The target was a bacterial EthD domain-containing protein.

Target sequence: MLYGEPERPEEFDHYYDQTHVPLASKMRGLSRWTITKFEPAPDGTPPPYYYAAELYAETREALEEVLASDEGRAANADVEEFATGGAVYCFGPEVDVPVEGSSR

Starting minibinder sequence: SRLRLTVRFFYNQDGRLIAAALRYPDGTAQATNAEFDPDTGETVFVWTDAEGNTLTVRVDRDENVSYEYRPN

All structures and binding effects described here were predicted by computation, and none was measured.

## Variant 1

According to the prediction, Arg4Leu/Ala31Val/Tyr69Trp made the binder better at holding the target. In the binder's first strand, which paired with the target backbone, Leu4 lay against target Asp96 and Pro98, where arginine had only grazed Val97. Val31 kept alanine's contacts with target Phe38 and Pro48 and also reached Tyr49. Trp69 stayed on target Val99 and added a hydrogen bond to the Glu100 backbone. Added nonpolar contact may have helped, although no single mutation could be credited. This variant replaced the starting design as the reference, the best design so far.

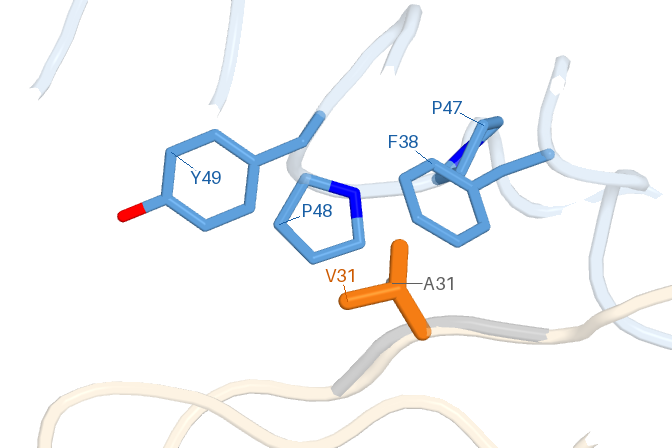
Ala31Val beside target Phe38, Pro47, Pro48 and Tyr49, with the old side chain gray, the new one orange and target residues blue. Throughout, dashed lines are the polar contacts of just the one model drawn; the text goes by what most predictions agree on, which may be fewer bonds.

## Variant 2

Within the binder, the Leu3Met/Gln13Glu/Ala21Arg change greatly increased predicted affinity. Met3 and Glu13 kept their predecessors' contacts with target Val99 and Tyr89, respectively. On the second strand, Arg21 touched target Phe38 as alanine had, but also formed salt bridges with Glu54 and Glu94. A long, positive side chain reaching this acidic patch was the likeliest explanation, though it was not tested alone. All three mutations entered the reference.

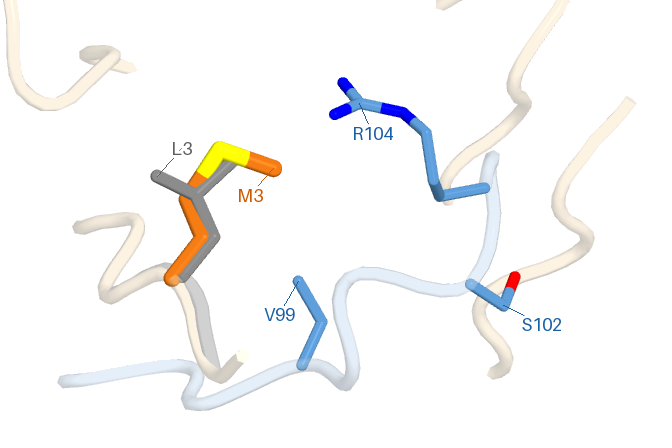
Leu3Met with target Val99, Ser102 and Arg104.

## Variant 3

Once Val7Leu/Phe9Asp/Asp49Glu was introduced, the design became a weaker binder in the model. Binder positions 7 and 9 kept their backbone hydrogen bonds, but Asp9 lost the phenyl ring's packing against target Pro93 and Val95. A short, charged side chain was probably a poor cover for that nonpolar surface. Binder position 49 only brushed target Pro42 either way. The reference stood.

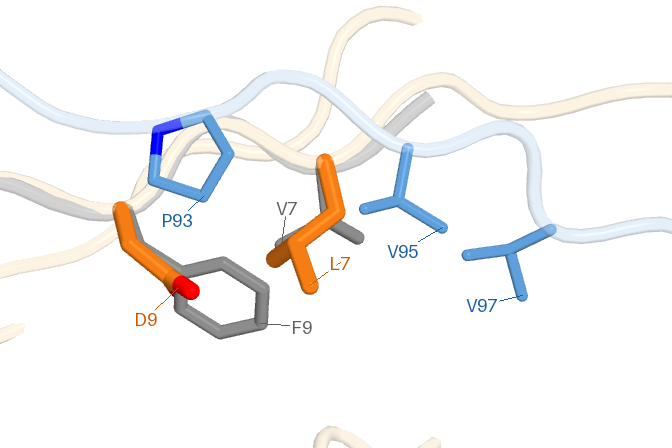
Phe9Asp and Val7Leu with target Pro93, Val95 and Val97.

## Variant 4

Against the reference, the Val31Leu/Leu55Ile/Pro71Leu variant lost on predicted affinity and was dropped. Leu31 touched the same target residues as valine, but nearby binder Ala29 lost its backbone hydrogen bond to target Glu39, perhaps because the extra bulk displaced the third strand. Ile55 gave up leucine's close fit on target Val97, and Leu71 met target Gly101 instead of Ser102.

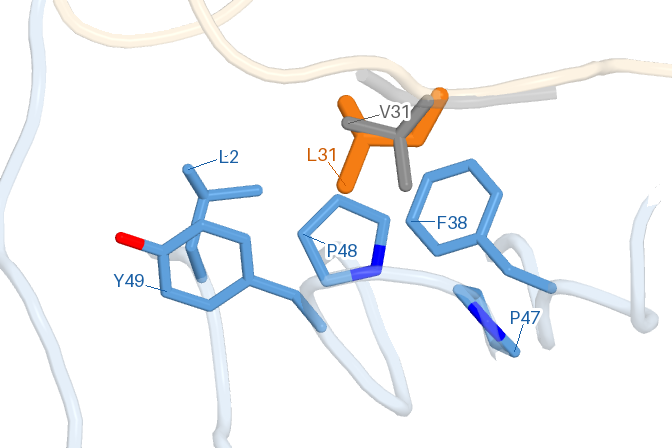
Val31Leu with target Leu2, Phe38, Pro47, Pro48 and Tyr49.

## Variant 5

With Tyr11Phe/Asn33Tyr/Pro71Gln in place, predicted binding stayed about level. Phe11 preserved tyrosine's contacts with target Phe91 and Pro93, suggesting that the hydroxyl was dispensable. Tyr33 added target Tyr49 to the existing Pro48 contact, while Gln71 lost proline's contact with target Ser102. These changes may have been minor or may have offset one another. The reference was kept.

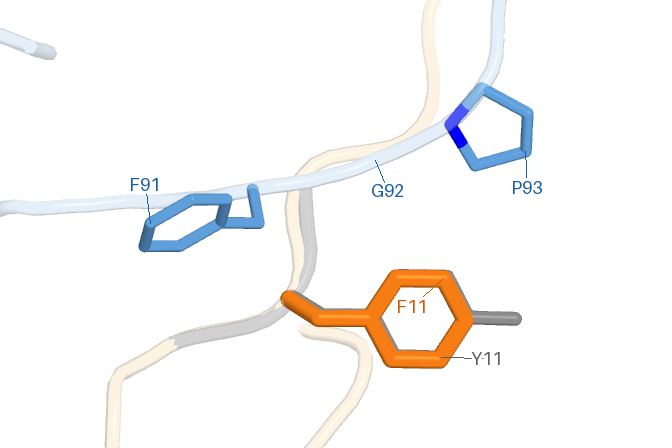
Tyr11Phe with target Phe91, Gly92 and Pro93.

## Variant 6

When Leu4Asp/Arg21Met was modelled, the variant bound far less strongly than the reference and was discarded. Met21 rested on target Thr36 and Phe38 but, being neutral, could not replace arginine's salt bridges to Glu54 and Glu94. Asp4 lost leucine's packing on target Asp96 and Pro98 and put a negative charge near that aspartate. Both mutations plausibly worsened the match to an acidic surface.

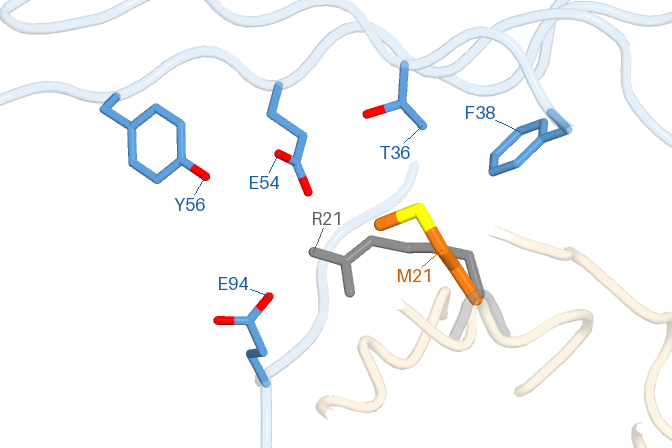
Arg21Met with target Thr36, Phe38, Glu54, Tyr56 and Glu94.

## Variant 7

The prediction indicated that Leu4Asp/Tyr67Trp/Trp69Tyr made the binder worse at holding the target, so the reference remained. Asp4 again gave up leucine's packing. On the binder's seventh strand, Trp67 and Tyr69 still lay against the target, but their predecessors' hydrogen bonds to the backbone of target Pro98 and Glu100 disappeared. The decline was smaller than in variant 6, consistent with Arg21 having mattered there, although the accompanying mutations differed.

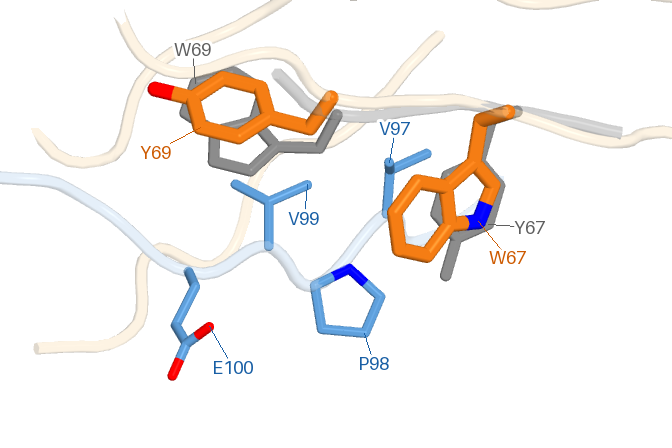
Tyr67Trp and Trp69Tyr with target Val97, Pro98, Val99 and Glu100.

## Variant 8

The Thr6Val/Arg8Trp/Ala19Leu change sharply decreased the binder's computed affinity and was rejected. No reliable bound arrangement emerged, so the new contacts could not be described. In the reference, binder Thr6 touched target Glu94, and Ala19 made only marginal contact. Arg8 formed a salt bridge with target Glu54 and hydrogen bonds to Tyr56 and the Gly92 backbone. A bulky, neutral indole seemed unlikely to reproduce that network, although all three mutations remained suspects.

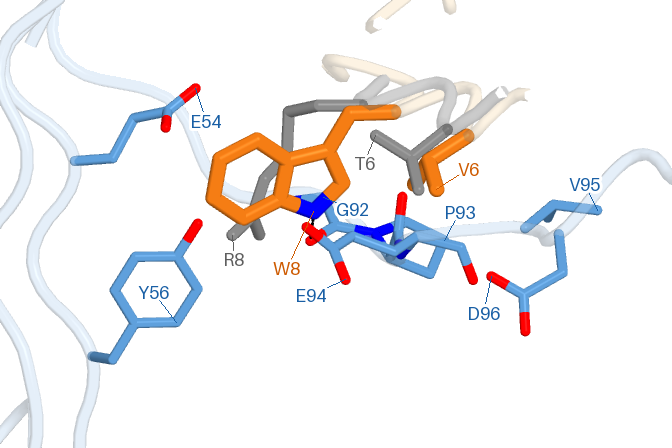
Arg8Trp and Thr6Val with target Glu54, Tyr56 and Gly92 through Asp96.

## Variant 9

Once Val7Ala/Tyr11Phe/Leu55Val was introduced, the design was predicted to be a weaker binder, and it was set aside. Phe11 again preserved its contacts, and Ala7 kept the backbone hydrogen bond to target Val95. Val55, shorter than leucine, scarcely reached target Val97. Because Phe11 had been tolerated in variant 5, the smaller side chains at binder positions 7 and 55 were the likelier causes.

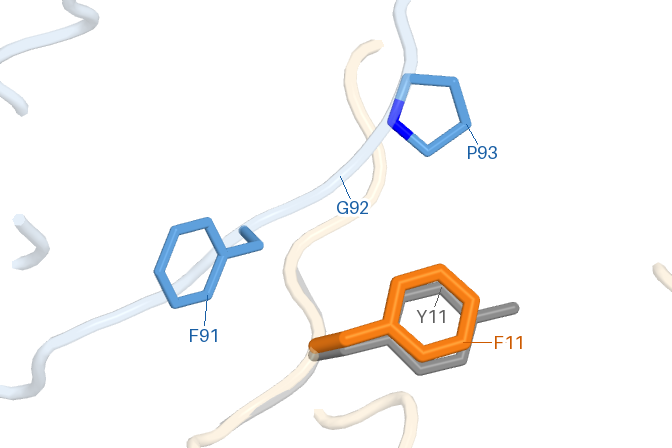
Tyr11Phe with target Phe91, Gly92 and Pro93.

## Variant 10

Against the reference, the Val31Ala/Glu35Lys/Trp69Tyr variant roughly tied on predicted affinity and was not adopted. Ala31 no longer reached target Tyr49, but binder Ala19 and Asn33 picked up contacts with it. Tyr69 stayed on target Val99 without the hydrogen bond to Glu100, and binder position 35 had no lasting target contact either way. Reversing two mutations from variant 1 thus cost little here, indirectly suggesting that Leu4 had mattered most.

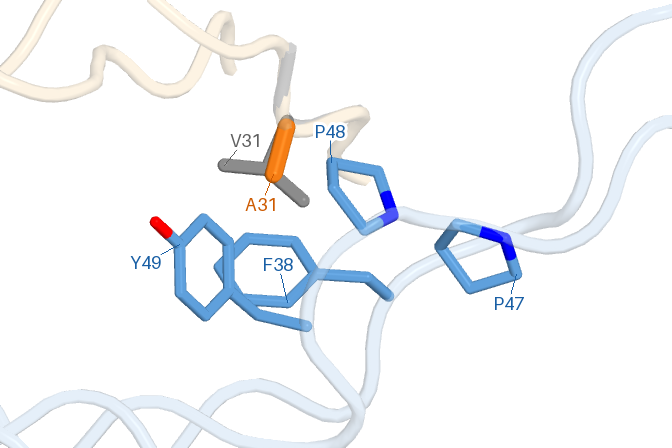
Val31Ala with target Phe38, Pro47, Pro48 and Tyr49.

## Variant 11

With Leu4Asn/Leu5Met/Tyr11Arg in place, predicted binding fell, and the reference was retained. Asn4 lost steady contact with the target, Met5 shifted its packing from target Val99 to Val97, and Arg11 touched target Phe91 but no longer Pro93. Binder Ser1 and Met3 also lost their backbone hydrogen bonds to target Gly101 and Val99. Poorer side-chain packing may have let the end of the paired strand fray.

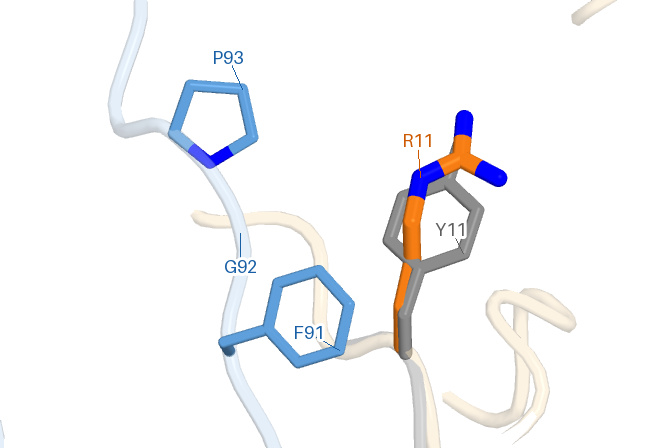
Tyr11Arg with target Phe91, Gly92 and Pro93.

## Variant 12

The Leu5Ile/Glu13Ile/Trp69Met variant was computed to bind far less strongly than the reference and went no further. Ile5 and Ile13 kept the previous contacts, but Met69 lost both the packing on target Val99 and the hydrogen bond to Glu100. Since tyrosine had been tolerated in variant 10, binder position 69 may have needed an aromatic ring. An effect of either isoleucine could not be excluded.

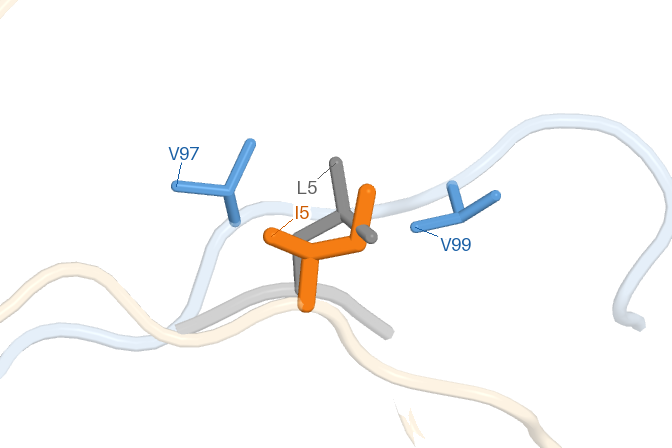
Leu5Ile with target Val97 and Val99.

## Variant 13

According to the model, Leu5Ile/Arg23Glu/Ala50Ser made the binder much worse at holding the target. On the binder's second strand, Glu23 lost arginine's hydrogen bond to target Thr36 and salt bridge to Glu54, and the reversed charge probably repelled that glutamate. Ser50, like alanine, only skimmed target Pro42. Ile5 again kept its contacts, yet its presence in two large declines raised a suspicion that contacts could not explain. The reference was unchanged.

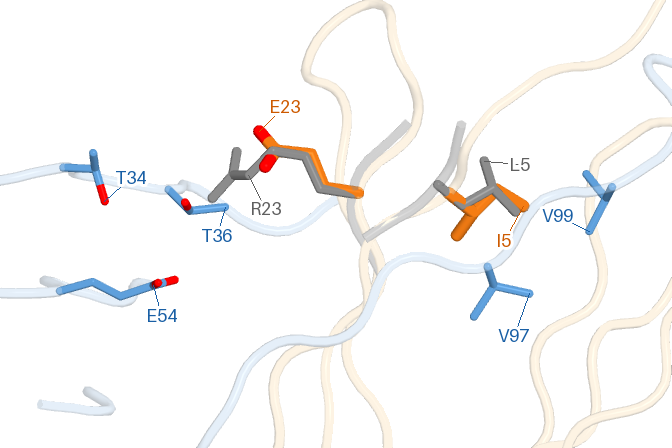
Leu5Ile and Arg23Glu with target Thr34, Thr36, Glu54, Val97 and Val99.

## Variant 14

Within the binder, the Leu5Tyr/Ile18Val/Arg21Lys change greatly decreased expected affinity and was not kept. Lys21 retained the salt bridge to target Glu54 and gained a hydrogen bond to Thr36, but lost Glu94. Tyr5 still lay on target Val99, while binder Met3 lost its packing there and Ser1 lost its backbone pairing, possibly through crowding by the larger ring. Binder position 18 remained marginal to the interface.

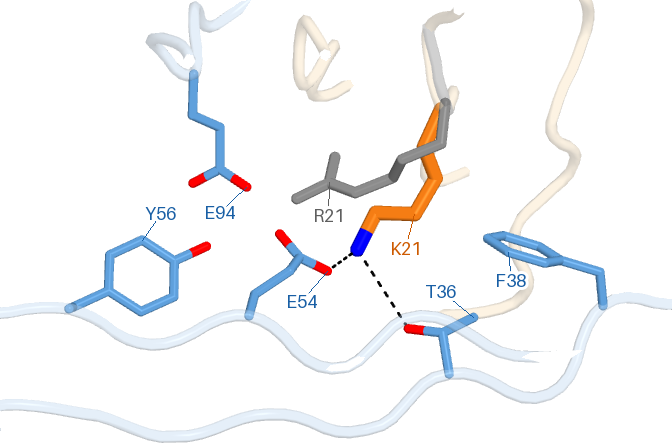
Arg21Lys with target Thr36, Phe38, Glu54, Tyr56 and Glu94.

## Variant 15

Once Val7Ile/Arg8Val/Phe10Tyr was introduced, the design became a weaker binder in the prediction and was passed over. Ile7 gained packing on target Val97, and Tyr10 added a hydrogen bond to target Glu54 while staying on Leu2 and Cys90. Val8, however, set a nonpolar group against target Glu54 and Glu94 in place of arginine's polar network, and binder Arg23 also lost its salt bridge. The new contacts apparently could not compensate.

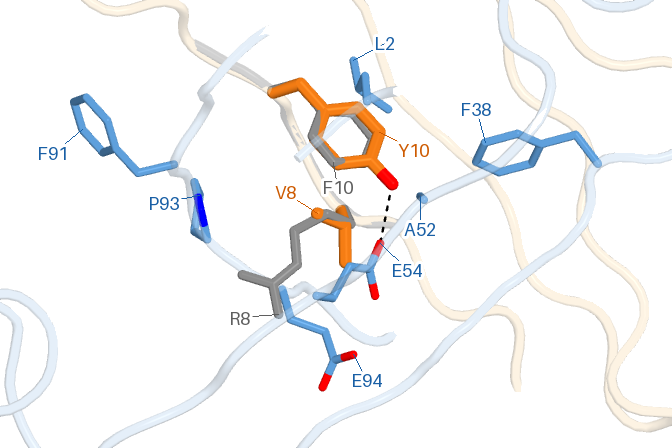
Arg8Val and Phe10Tyr with target Leu2, Phe38, Ala52, Glu54, Phe91, Pro93 and Glu94.

## Variant 16

Against the reference, the Thr6Lys/Asn72Ser variant won on predicted affinity. Lys6 kept threonine's contact with target Glu94 and added a salt bridge to Asp96. Binder position 72 had no steady target contact before or after, so the added positive charge beside these acidic residues was the more plausible cause. Binder Tyr24, Asp26 and Thr28 also engaged target Arg104. This variant became the reference.

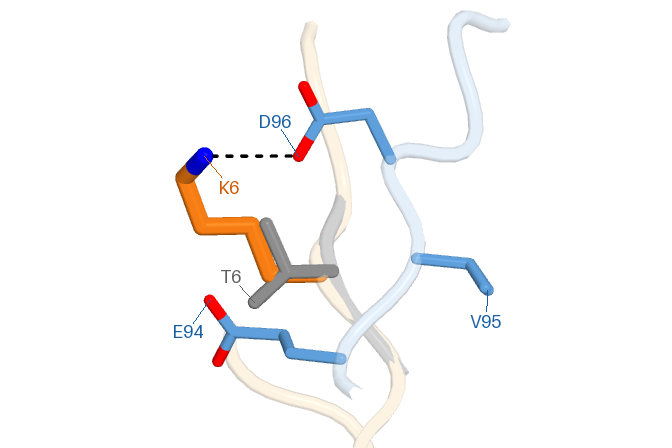
Thr6Lys with target Glu94, Val95 and Asp96.

## Variant 17

With Arg8Ala/Ala29Leu in place, computed binding fell, and neither mutation was kept. Ala8 touched target Glu94 but lost all of arginine's polar bonds, and binder Arg23 again let go of target Glu54. Leu29 met target Thr36, giving up alanine's packing on Phe38 and backbone hydrogen bond to Glu39. As in variant 15, removing Arg8 appeared to unsettle the neighboring salt bridge, though the bulkier Leu29 may have contributed.

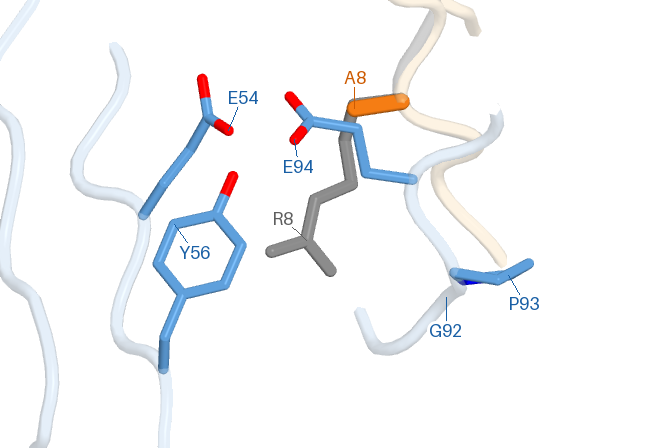
Arg8Ala with target Glu54, Tyr56, Gly92, Pro93 and Glu94.

## Variant 18

When Met3Lys/Leu4Phe/Arg23Leu was assessed, the variant was predicted to bind less strongly than the reference, which stayed in place. Lys3 kept its backbone pairing but lost methionine's packing on target Val99, so positive charge did not seem useful everywhere. Phe4 preserved leucine's contacts. Leu23 could not replace arginine's polar bonds to target Thr36 and Glu54, and the binder's contacts with target Arg104 also vanished.

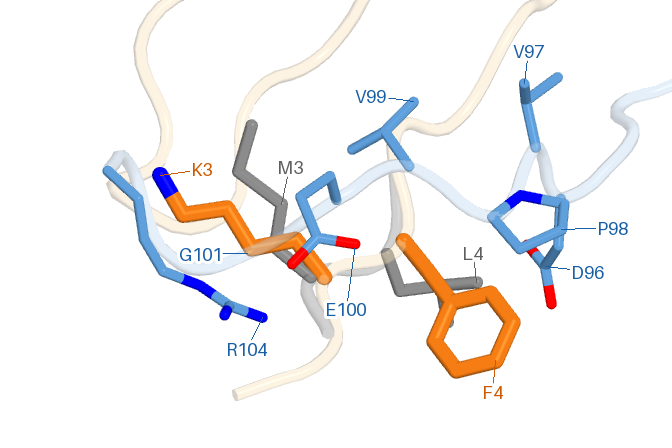
Met3Lys and Leu4Phe with target Asp96 through Gly101 and Arg104.

## Variant 19

According to the prediction, Asn12Tyr/Arg21Lys made the binder worse at holding the target, and it was not adopted. In a binder loop, Tyr12 settled on target Val88, which asparagine had only grazed. Lys21 again bridged to target Glu54 but not Glu94. Arginine's broad guanidinium group may have spanned both glutamates better than lysine's single amine, although the mutation was never isolated.

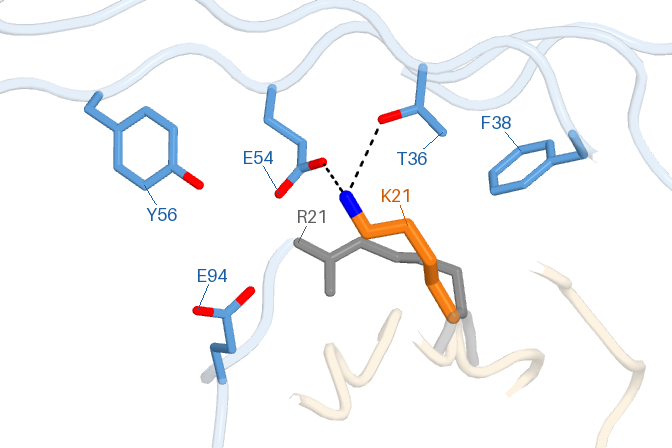
Arg21Lys with target Thr36, Phe38, Glu54, Tyr56 and Glu94.

## The resulting design

The best design overall was variant 16, which combined Leu3Met/Arg4Leu/Thr6Lys/Gln13Glu/Ala21Arg/Ala31Val/Tyr69Trp/Asn72Ser and was predicted to bind far better than the starting design, with a confidently modelled interface.

Final sequence: SRMLLKVRFFYNEDGRLIAARLRYPDGTAQVTNAEFDPDTGETVFVWTDAEGNTLTVRVDRDENVSYEWRPS

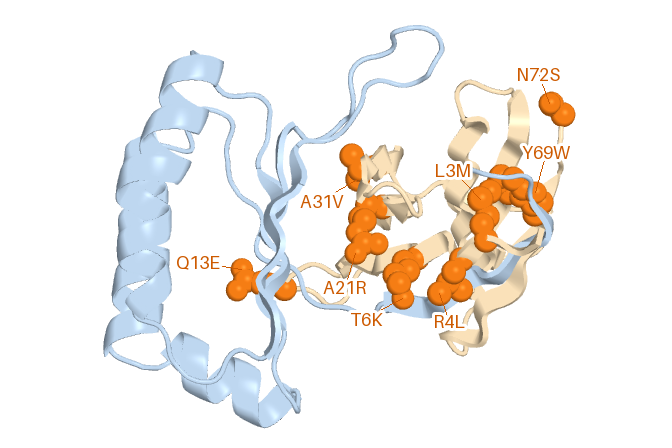
The final complex, with the target pale blue, the binder pale orange and side chains that differ from the start as orange spheres.

## What the target favored

The predictions favored a binder whose first strand paired with the target backbone from Phe91 to Gly101, with positive side chains facing the acidic residues alongside. Binder Arg8, Arg21 and Arg23 converged on target Glu54, Arg21 also reached Glu94, and Lys6 paired with Asp96.

Nonpolar contacts surrounded this charged center. The favored binder residues were methionine or leucine at 3 and leucine at 5 against target Val99, leucine at 4 against Pro98, and leucine at 55 against Val97. Aromatic rings suited binder positions 9, 10 and 11 over target Pro93, Cys90 and Phe91, respectively, and positions 67 and 69 over Val97 and Val99. Small residues suited binder positions 29 and 31 beside target Phe38.

Because mutations came in groups, these preferences remained inferences. The predictions argued against replacing any of the three central arginines, even with lysine at 21, and against polar or charged residues at binder positions 4 and 9. They also disfavored the substitutions tried for binder Leu5, Val7 and Leu55, and extra bulk at 29 or 31, where it risked disrupting backbone pairing.